Mutating a nanobody against a carbonic anhydrase

The target is carbonic anhydrase from Mycobacteroides.

Target sequence: MNRRALLLSGITLVAVAACERDSTTAVTTEPSPGHSDPLEALKAGNARFAGGQMAHPHQSPSRRAELTGDQDPMAIVFSCIDSRVPPEIVFDQGLGDLFVVRTGAQDYDALIEGSIEYGAVMDHTPLMVVLGHQRCGAVTAAVKSLEQHNPAPAHLADIVEALKPAYLRAKQARQNSLDDLIEGTIRAQIQLTVNALRADPPLASNTKNNELRIVGAYYTLDTGVVSWLDQ

Starting nanobody, numbered sequentially along its chain: EVQLVESGGGVVQPGGSLRLSCAASGFTLSNYKIYWYRQAAGIERELIASILRGGYTNYVDSVKGRFTISRDNSENTMYLQMNSLRAEDTGLYYCAARRREGYSGSEKYWGQGTLVTVSS

Co-folded model of the target and the binder:
């Protein structure tokens, strides 16, 4: 009975076709799974990451070979050095998909500013994401240092000084706890950085003519979800 | 000689459709990011749609859902399908192609523009 149904259905031919499709799933020049819009592609990739359904796109040897002569990333991600927040993983993207710049609390000086500008200036990358995260260690250290008037050692003090405007902004709001002040500072720093980058002369020209969109985002460690602050 | 040549502009009533074409000669369009810009009278030229070499597309909000950018590499041509046209869509439409710069300079090419008039 089962043998007769299998022969009549042509299941063998379907299985061969399925095997052929599986063998042709090598990474191509196509967009990452989800969407052709870069922002929607990042949102879809994060949904896969947070849901435990990662596709791991664009990681094959053929993708690597494809990129040897050039690149065309869909977005620049400026985020923290925190080991729990690697942009390629949390957005489920692969080789050549993102320019990634990472610093403590995603703050920057002139050399790092040049790295942030690179993709927009040289490749006209259409999307820039300032990605902060829940319980950022650099922000936590800066808030505690400023509250206690206890200077950070060495060049960590430079990070504290750079975060001071965000800290002062967060203190203007009513805060119920040190944890609320820390989270408020994280969110303020994201917005201040977005505002500063939108005003940065090489980037401002591109945002004015619609060639570049700059957005802020916040990664929640507890859930793996990225929320978008200003679209 | 390197050229981009637009065609398909014209006069159309509100709610109508047009398909713009932009033929490339002297270079291979598939190696480039492609763009459509629009310039209304008295306004600076603005980007309205683009395709990265990886196939990602971007649209400004005012045309999203109404306009579709595409390319045909076998014809070395890019397209802009414009549906549900509005009076505000009136202007000169330019195609452009840009390659990532090497260390020695940039390659960005512009078409001459094709006029689209949406009038009641």
């Amino acid at each position: 009975m089962n043998r007769r149904a299998l022969l009549l259905s042509g299941i063998t031919l379907v299985a061969v076709a399925a095997c052929e499709r599986d063998s042709t799933t090598a990474v191509t020049t196509e967009p990452s799974p989800g969407h052709s819009d870069p922002l929607e592609a990042l949102k879809a990739g994060n949904a896969r990451f947070a849901g435990g359904q990662m596709a791991h796109p664009h990681q094959s040897p053929s993708r690597r070979a494809e990129l040897t002569g050039d690149q065309d990333p869909m977005a620049i991600v400026f985020s923290c050095i925190d080991s729990r927040v690697p942009p390629e993983i949390v957005f489920d993207q692969g080789l050549g998909d993102l320019f990634v710049v990472r610093t403590g609390a995603q703050d920057y000086d002139a050399l790092i500013e040049g790295s942030i500008e690179y993709g927009a200036v040289m490749d006209h990358t259409p999307l820039m994401v300032v990605l902060g995260h829940q319980r950022c260690g650099a922000v936590t250290a800066a808030v505690k240092s400023l509250e206690q008037h206890n200077p950070a050692p060495a060049h960590l003090a430079d990070i504290v000084e750079a975060l001071k405007p965000a800290y002062l902004r967060a203190k203007q709001a009513r805060q119920n706890s040190l944890d609320d002040l820390i989270e408020g500072t994280i969110r303020a720093q994201i917005q201040l950085t977005v505002n500063a980058l939108r005003a940065d002369p090489p980037l401002a020209s591109n945002t004015k003519n619609n060639e570049l969109r700059i957005v802020g985002a916040y990664y929640t460690l507890d859930t793996g979800v990225v929320s978008w602050l200003d679209q | 000689e390197v050229q981009l040549v637009e065609s398909g502009g014209g006069v159309v009533q509100p709610g109508g459709s047009l398909r713009l074409s932009c033929a490339a000669s002297g270079f291979t369009l598939s190696n480039y990011k492609i763009y459509w810009y629009r310039q209304a009278a008295g306004i600076e030229r603005e980007l309205i749609a683009s395709i990265l070499r990886g196939g990602y597309t971007n649209y400004v909000d005012s045309v999203k859902g109404r306009f579709t950018i595409s390319r045909d590499n076998s014809e070395n041509t890019m397209y802009l399908q414009m549906n549900s046209l509005r009076a505000e869509d009136t202007g000169l439409y330019y195609c452009a192609a840009r390659r990532r710069e090497g260390y020695s300079g940039s390659e960005k090419y512009w078409g001459q523009g094709t006029l689209v008039t949406v009038s009641s």

All structures and binding effects here are computed predictions, not experimental measurements.

1. N58->Y enlarges a binder CDR2 residue that rests against target P38 and P126. How does the variant compare in predicted affinity with the reference, the best design so far and for now the starting nanobody? Prediction: It falls far short. No reliable bound arrangement emerges, so there are no new contacts to read. The space beside the two prolines is probably too tight for an aromatic ring.

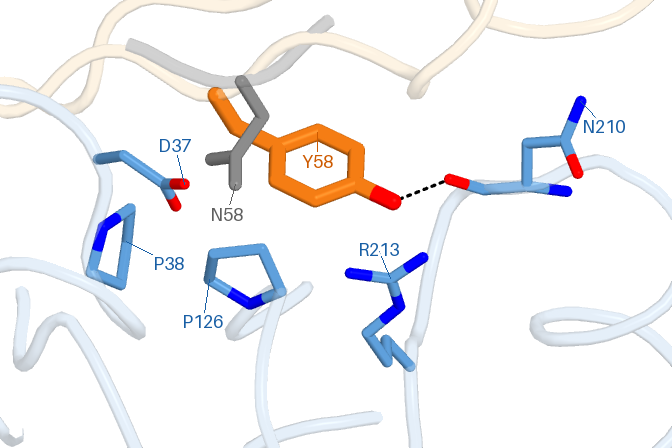
N58->Y near target D37, P38, P126 and N210, with the old side chain gray, the new one orange and target residues blue. These views use one predicted model apiece and draw its polar contacts as dashes; the text follows the consensus of the predictions, so the two can differ.

2. R100->N replaces a binder CDR3 arginine that forms salt bridges with target D70 and D123 and a hydrogen bond with target Y118. True or false: this boosts predicted affinity. Prediction: False; affinity stays about level, and the reference stands. Binder N100 keeps only a contact with target D123, while binder Y56 picks up target P33. The lost bonds seem to add little here, perhaps because water competes for them.

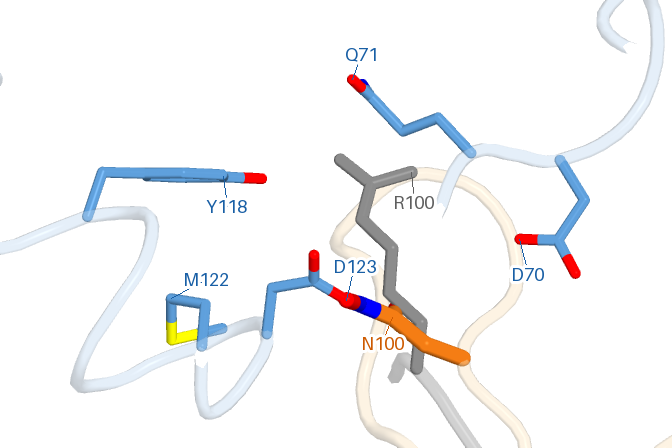
R100->N beside target D70, Q71, Y118, M122 and D123.

3. Suppose the binder takes L52->S + E101->P. Its L52, in CDR2, lies against target M74 and P126, while its E101, in CDR3, only grazes target M122. Is that an upgrade for binding? Prediction: No, a large downgrade, with no dependable pose. Serine may leave a hydrophobic patch uncovered, or proline may distort CDR3. This round cannot separate the two effects.

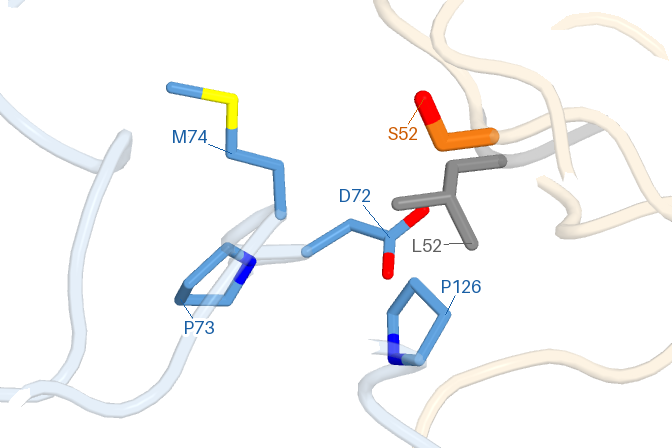
L52->S beside target D72, P73, M74 and P126.

4. R100->Q puts a neutral amide in place of the binder arginine that reaches target D70, Y118 and D123. Does this make a better or a worse binder? Prediction: Neither; it stays comparable, and R100 remains. Like asparagine, glutamine touches only target D123. Both results suggest that a positive charge is dispensable at this position in the starting design.

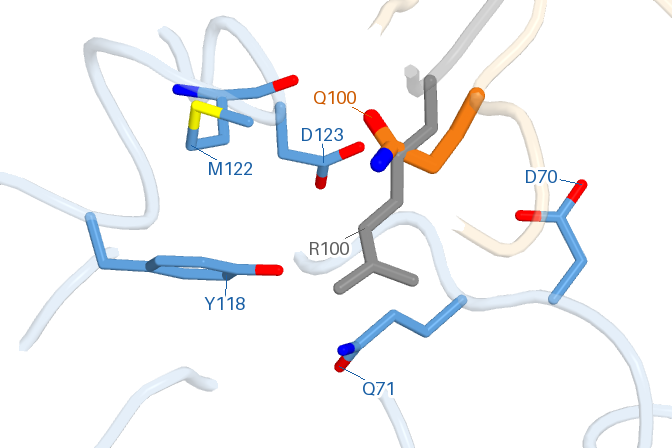
R100->Q with target D70, Q71, Y118, M122 and D123.

5. T57->Y alters a binder CDR2 residue that makes two kinds of hydrogen bond to target S36, one backbone to backbone and one involving a side chain. Can the mutation be regarded as beneficial for binding? Prediction: No, it is inconsequential and is not kept. Tyrosine preserves the backbone bond and leans on target S36 in place of the other. The main chain probably does most of the work here.

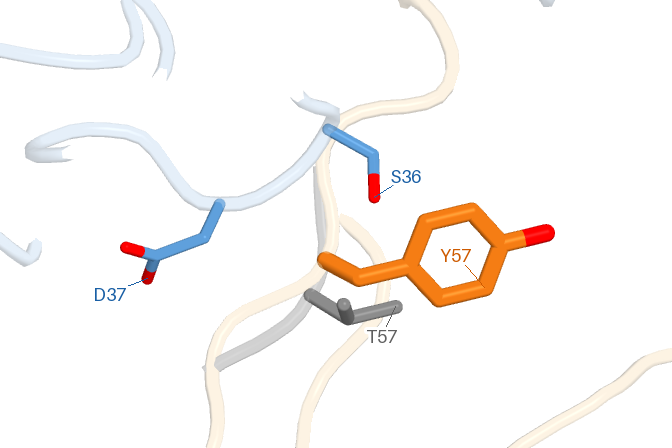
T57->Y next to target S36 and D37.

6. G55->R adds a long, charged side chain where the binder's CDR2 just brushes target T29, P31 and S36. Good idea or bad idea for binding? Prediction: Bad idea; binding drops. The complex is too uncertain for contacts to explain the loss. Arginine may crowd the target, or the loop may need a backbone shape that glycine adopts more easily.

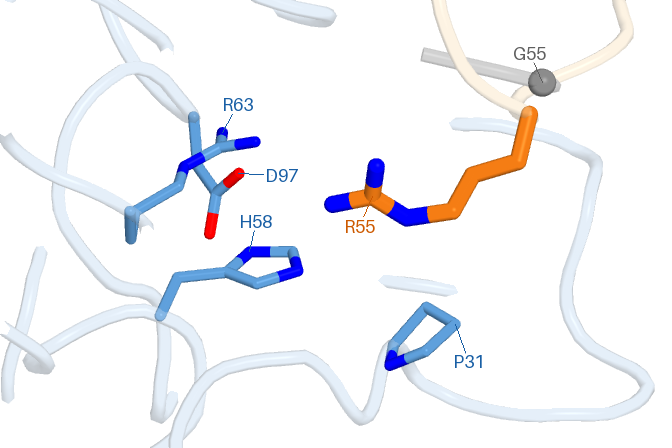
G55->R with target P31, H58, R63 and D97.

7. Y56->F + T57->Q changes two CDR2 neighbors. Binder Y56 touches target P31, S36, P38, A41 and M74 and hydrogen-bonds to target S32, while binder T57 bonds to target S36. How does the variant compare in affinity? Prediction: It falls short of the reference. The pose shifts: binder F56 loses target P31 and S32, binder Q57 keeps only the backbone bond, and binder L52 gains target D72. The missing hydroxyl, the glutamine or both could unseat the loop, since neither mutation is tested alone.

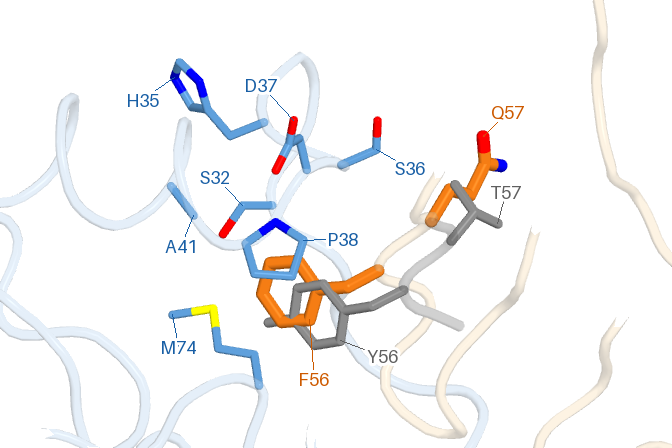
Y56->F + T57->Q among target S32, S36, D37, P38, A41 and M74.

8. R98->F replaces a binder CDR3 arginine that lies against target H124, hydrogen-bonds to it and forms a salt bridge with target E211. True or false: this boosts predicted affinity. Prediction: True, affinity goes up, and this variant becomes the reference. Binder F98 sits against target D123 and H124. Binder K33 gains a salt bridge to target D123, while binder R100 loses its packing against target D70. A flat ring probably covers this surface better than arginine and costs less to remove from water.

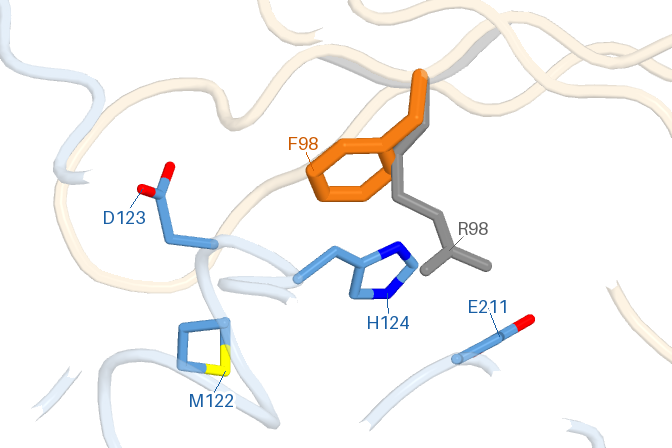
R98->F beside target M122, D123, H124 and E211.

9. Suppose T57->I is swapped in, removing the hydroxyl from the binder residue that bonds to target S36. Is that an upgrade for binding? Prediction: No, more of a wash, so T57 stays. Binder I57 touches target S36 and makes backbone bonds to both S36 and D37, again suggesting a main-chain role. Binder Y56 lets go of target P31 and S32, so those contacts appear expendable.

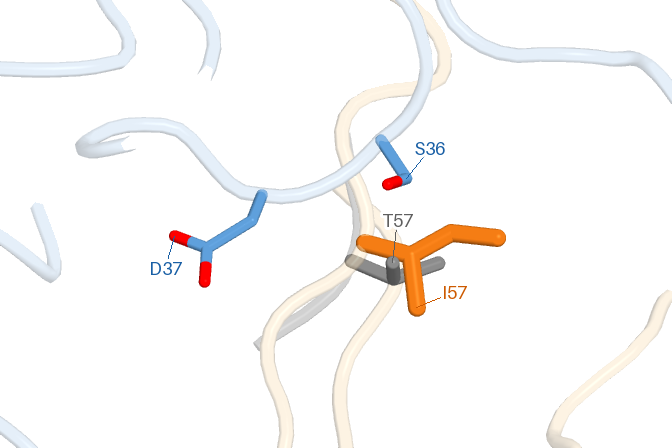
T57->I next to target S36 and D37.

10. L52->W puts the largest side chain where the binder's leucine meets target M74 and P126. Does this make a better or a worse binder? Prediction: A far worse binder, with no credible bound structure. Hydrophobic character alone seems insufficient. Together with the serine variant, which also carries a second mutation, this suggests a site sized for leucine.

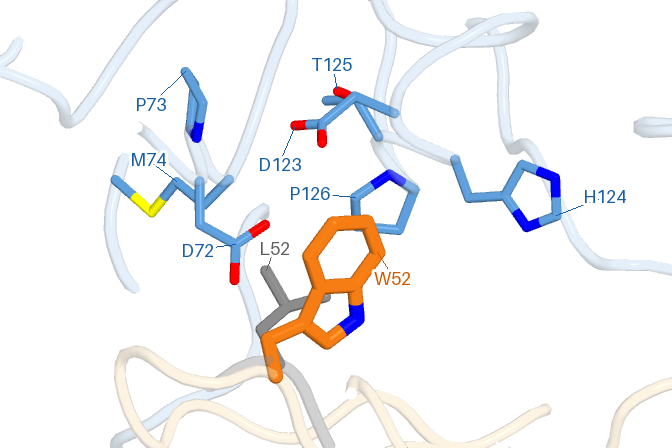
L52->W among target D72, M74, D123, H124 and P126.

11. R99->H changes a binder CDR3 residue that has no lasting contact with the target. Can it be regarded as beneficial for binding? Prediction: No, it makes little difference, and R99 stays. Binder H99 hydrogen-bonds to target D70, and binder R100 to target Y118. Meanwhile binder R53 loses its bond to the backbone of target Q71, and binder Y56 loses target P31 and the S32 backbone. The gains and losses may cancel.

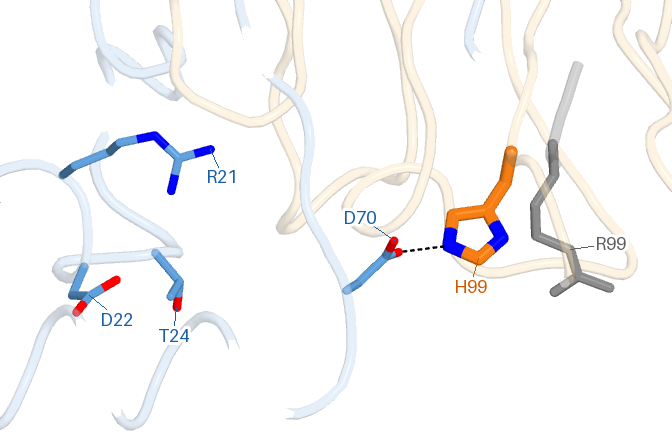
R99->H with target R21, D22, T24 and D70.

12. K33->Q removes the charge from a binder CDR1 lysine that forms salt bridges with target D72 and D123 and bonds to the D123 backbone. Good idea or bad idea for binding? Prediction: Neither, really. Binding holds steady, and the reference is unchanged. Glutamine hydrogen-bonds to target D72 and the D123 backbone, and the salt bridge to target D70 passes from binder R100 to R99. A neutral hydrogen-bond donor apparently serves as well as a charged one.

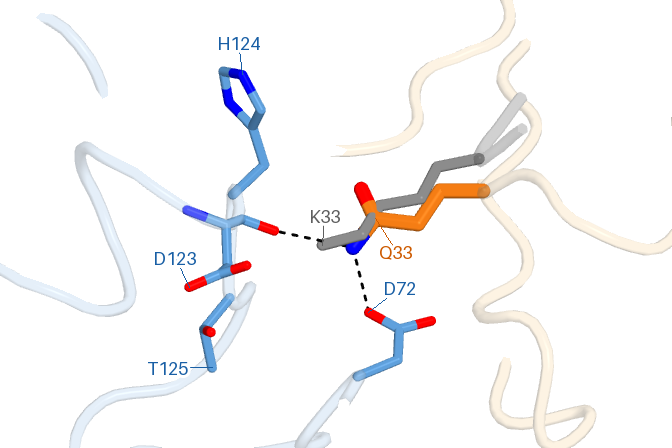
K33->Q beside target D72, D123, H124 and T125.

13. Y56->T shrinks the binder residue that now spans target P31, S36, P38 and M74 and bonds to target S32. How does the variant compare in affinity? Prediction: It falls short of the reference. Threonine reaches target D37, P38 and M74. Binder T57 gains a backbone bond to target D37, but binder N58 loses target P126. A small side chain probably cannot cover this broad, partly nonpolar patch as tyrosine does.

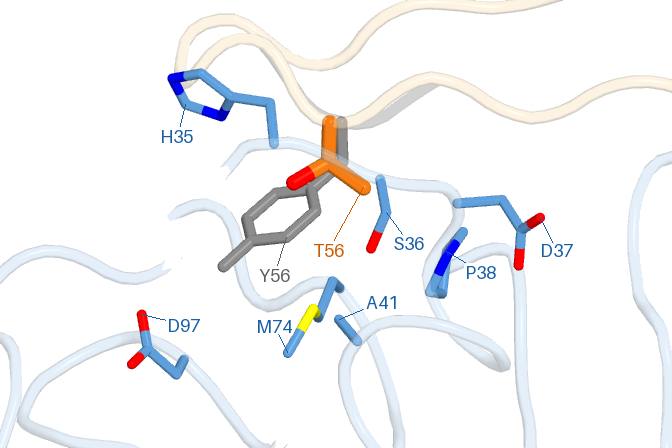
Y56->T among target S36, D37, P38, A41 and M74.

14. N58->T + S106->P changes binder N58, which rests on target P38 and P126, and binder S106, a CDR3 residue with no stable target contact. True or false: the pair boosts predicted affinity. Prediction: True, affinity goes up, and both mutations join the reference. Binder T58 keeps both target prolines, and binder P106 lightly touches target V121. Among other adjustments, binder R99 gains a salt bridge to target D70, and binder K33 trades its bridge to target D123 for a bond to the target's H124 backbone. Compact threonine may suit the prolines, and P106 may stiffen CDR3, but neither can be credited alone.

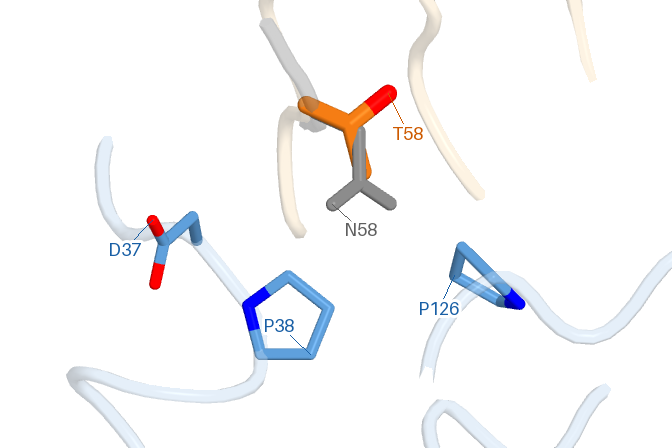
N58->T beside target D37, P38 and P126.

15. Suppose K33->N is swapped in, shortening the binder lysine that now pairs with target D72 and bonds to the backbone of target D123 and H124. Is that an upgrade for binding? Prediction: Yes, an upgrade, and it is carried forward. Binder N33 simply hydrogen-bonds to target D72, which also gains a salt bridge from binder R53. Binder P106 settles against target M122, and its backbone bonds to target H124. Since glutamine brings no gain in the earlier reference, shorter length may matter more than neutrality, perhaps by letting nearby loops approach.

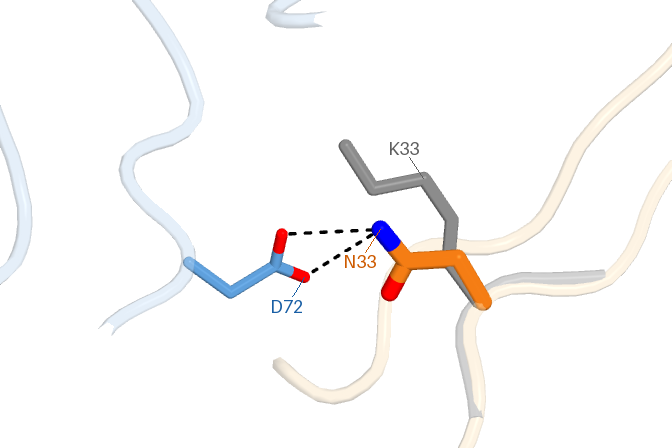
K33->N beside target D72, with the old binder laid onto the new pose.

16. R100->F puts a ring in place of the binder arginine that now hydrogen-bonds to target Y118, touches target M122 and forms a salt bridge with target D123. Does this make a better or a worse binder? Prediction: A far worse binder, so R100 stays. The pose moves, and binder F100 retains only target M122. Binder P106 loses its bond to target H124 and binder K108 its packing there, though binder K64 gains a salt bridge to target D37. Both amides are tolerated in the starting design, so a rigid, nonpolar ring beside an aspartate may be more harmful than the loss of charge.

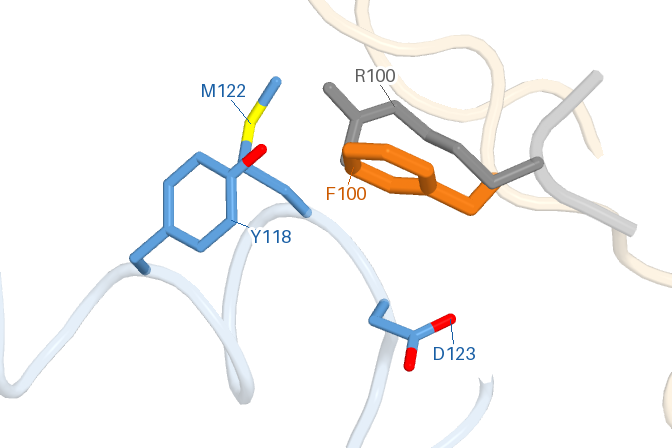
R100->F beside target Y118, M122 and D123.

The best design is the reference from round 15, carrying K33->N + N58->T + R98->F + S106->P. It is predicted to bind far better than the starting nanobody, and its interface is modelled with confidence.

Final sequence: EVQLVESGGGVVQPGGSLRLSCAASGFTLSNYNIYWYRQAAGIERELIASILRGGYTTYVDSVKGRFTISRDNSENTMYLQMNSLRAEDTGLYYCAAFRREGYSGPEKYWGQGTLVTVSS

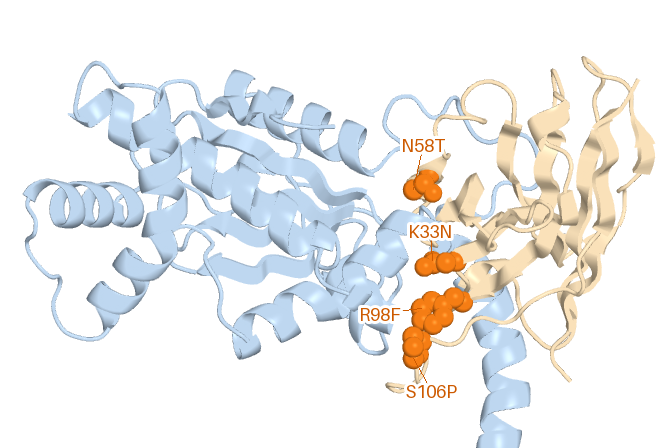
The whole final complex, with the target pale blue, the binder pale orange and the side chains that differ from the start as orange spheres.

What does this target want from a binder? At the nonpolar patch formed by target P38, A41, M74 and P126, the predictions favor a close fit from CDR2: leucine at binder position 52, tyrosine at 56 and a compact residue such as threonine at 58. Binder position 57 holds target S36 through its backbone and accepts tyrosine or isoleucine as well as threonine.

Around target M122, D123 and H124, they favor phenylalanine at binder position 98 and a polar residue at 100. Proline at 106 also fits, though it is tested only with T58. Facing the acidic target D70 and D72, they favor a short amide at binder position 33, with binder R53 and R99 supplying salt bridges. The binder's framework residues Y37, E46, L47 and V60 meet target N209 to E211, but no round tests their preferences.

The predictions argue against bulky replacements at binder positions 52, 55 and 58, a small residue at 56 and a nonpolar ring at 100. They also suggest judging each salt bridge by its setting, since exchanging arginine for phenylalanine improves predicted binding at 98 and sharply weakens it at 100.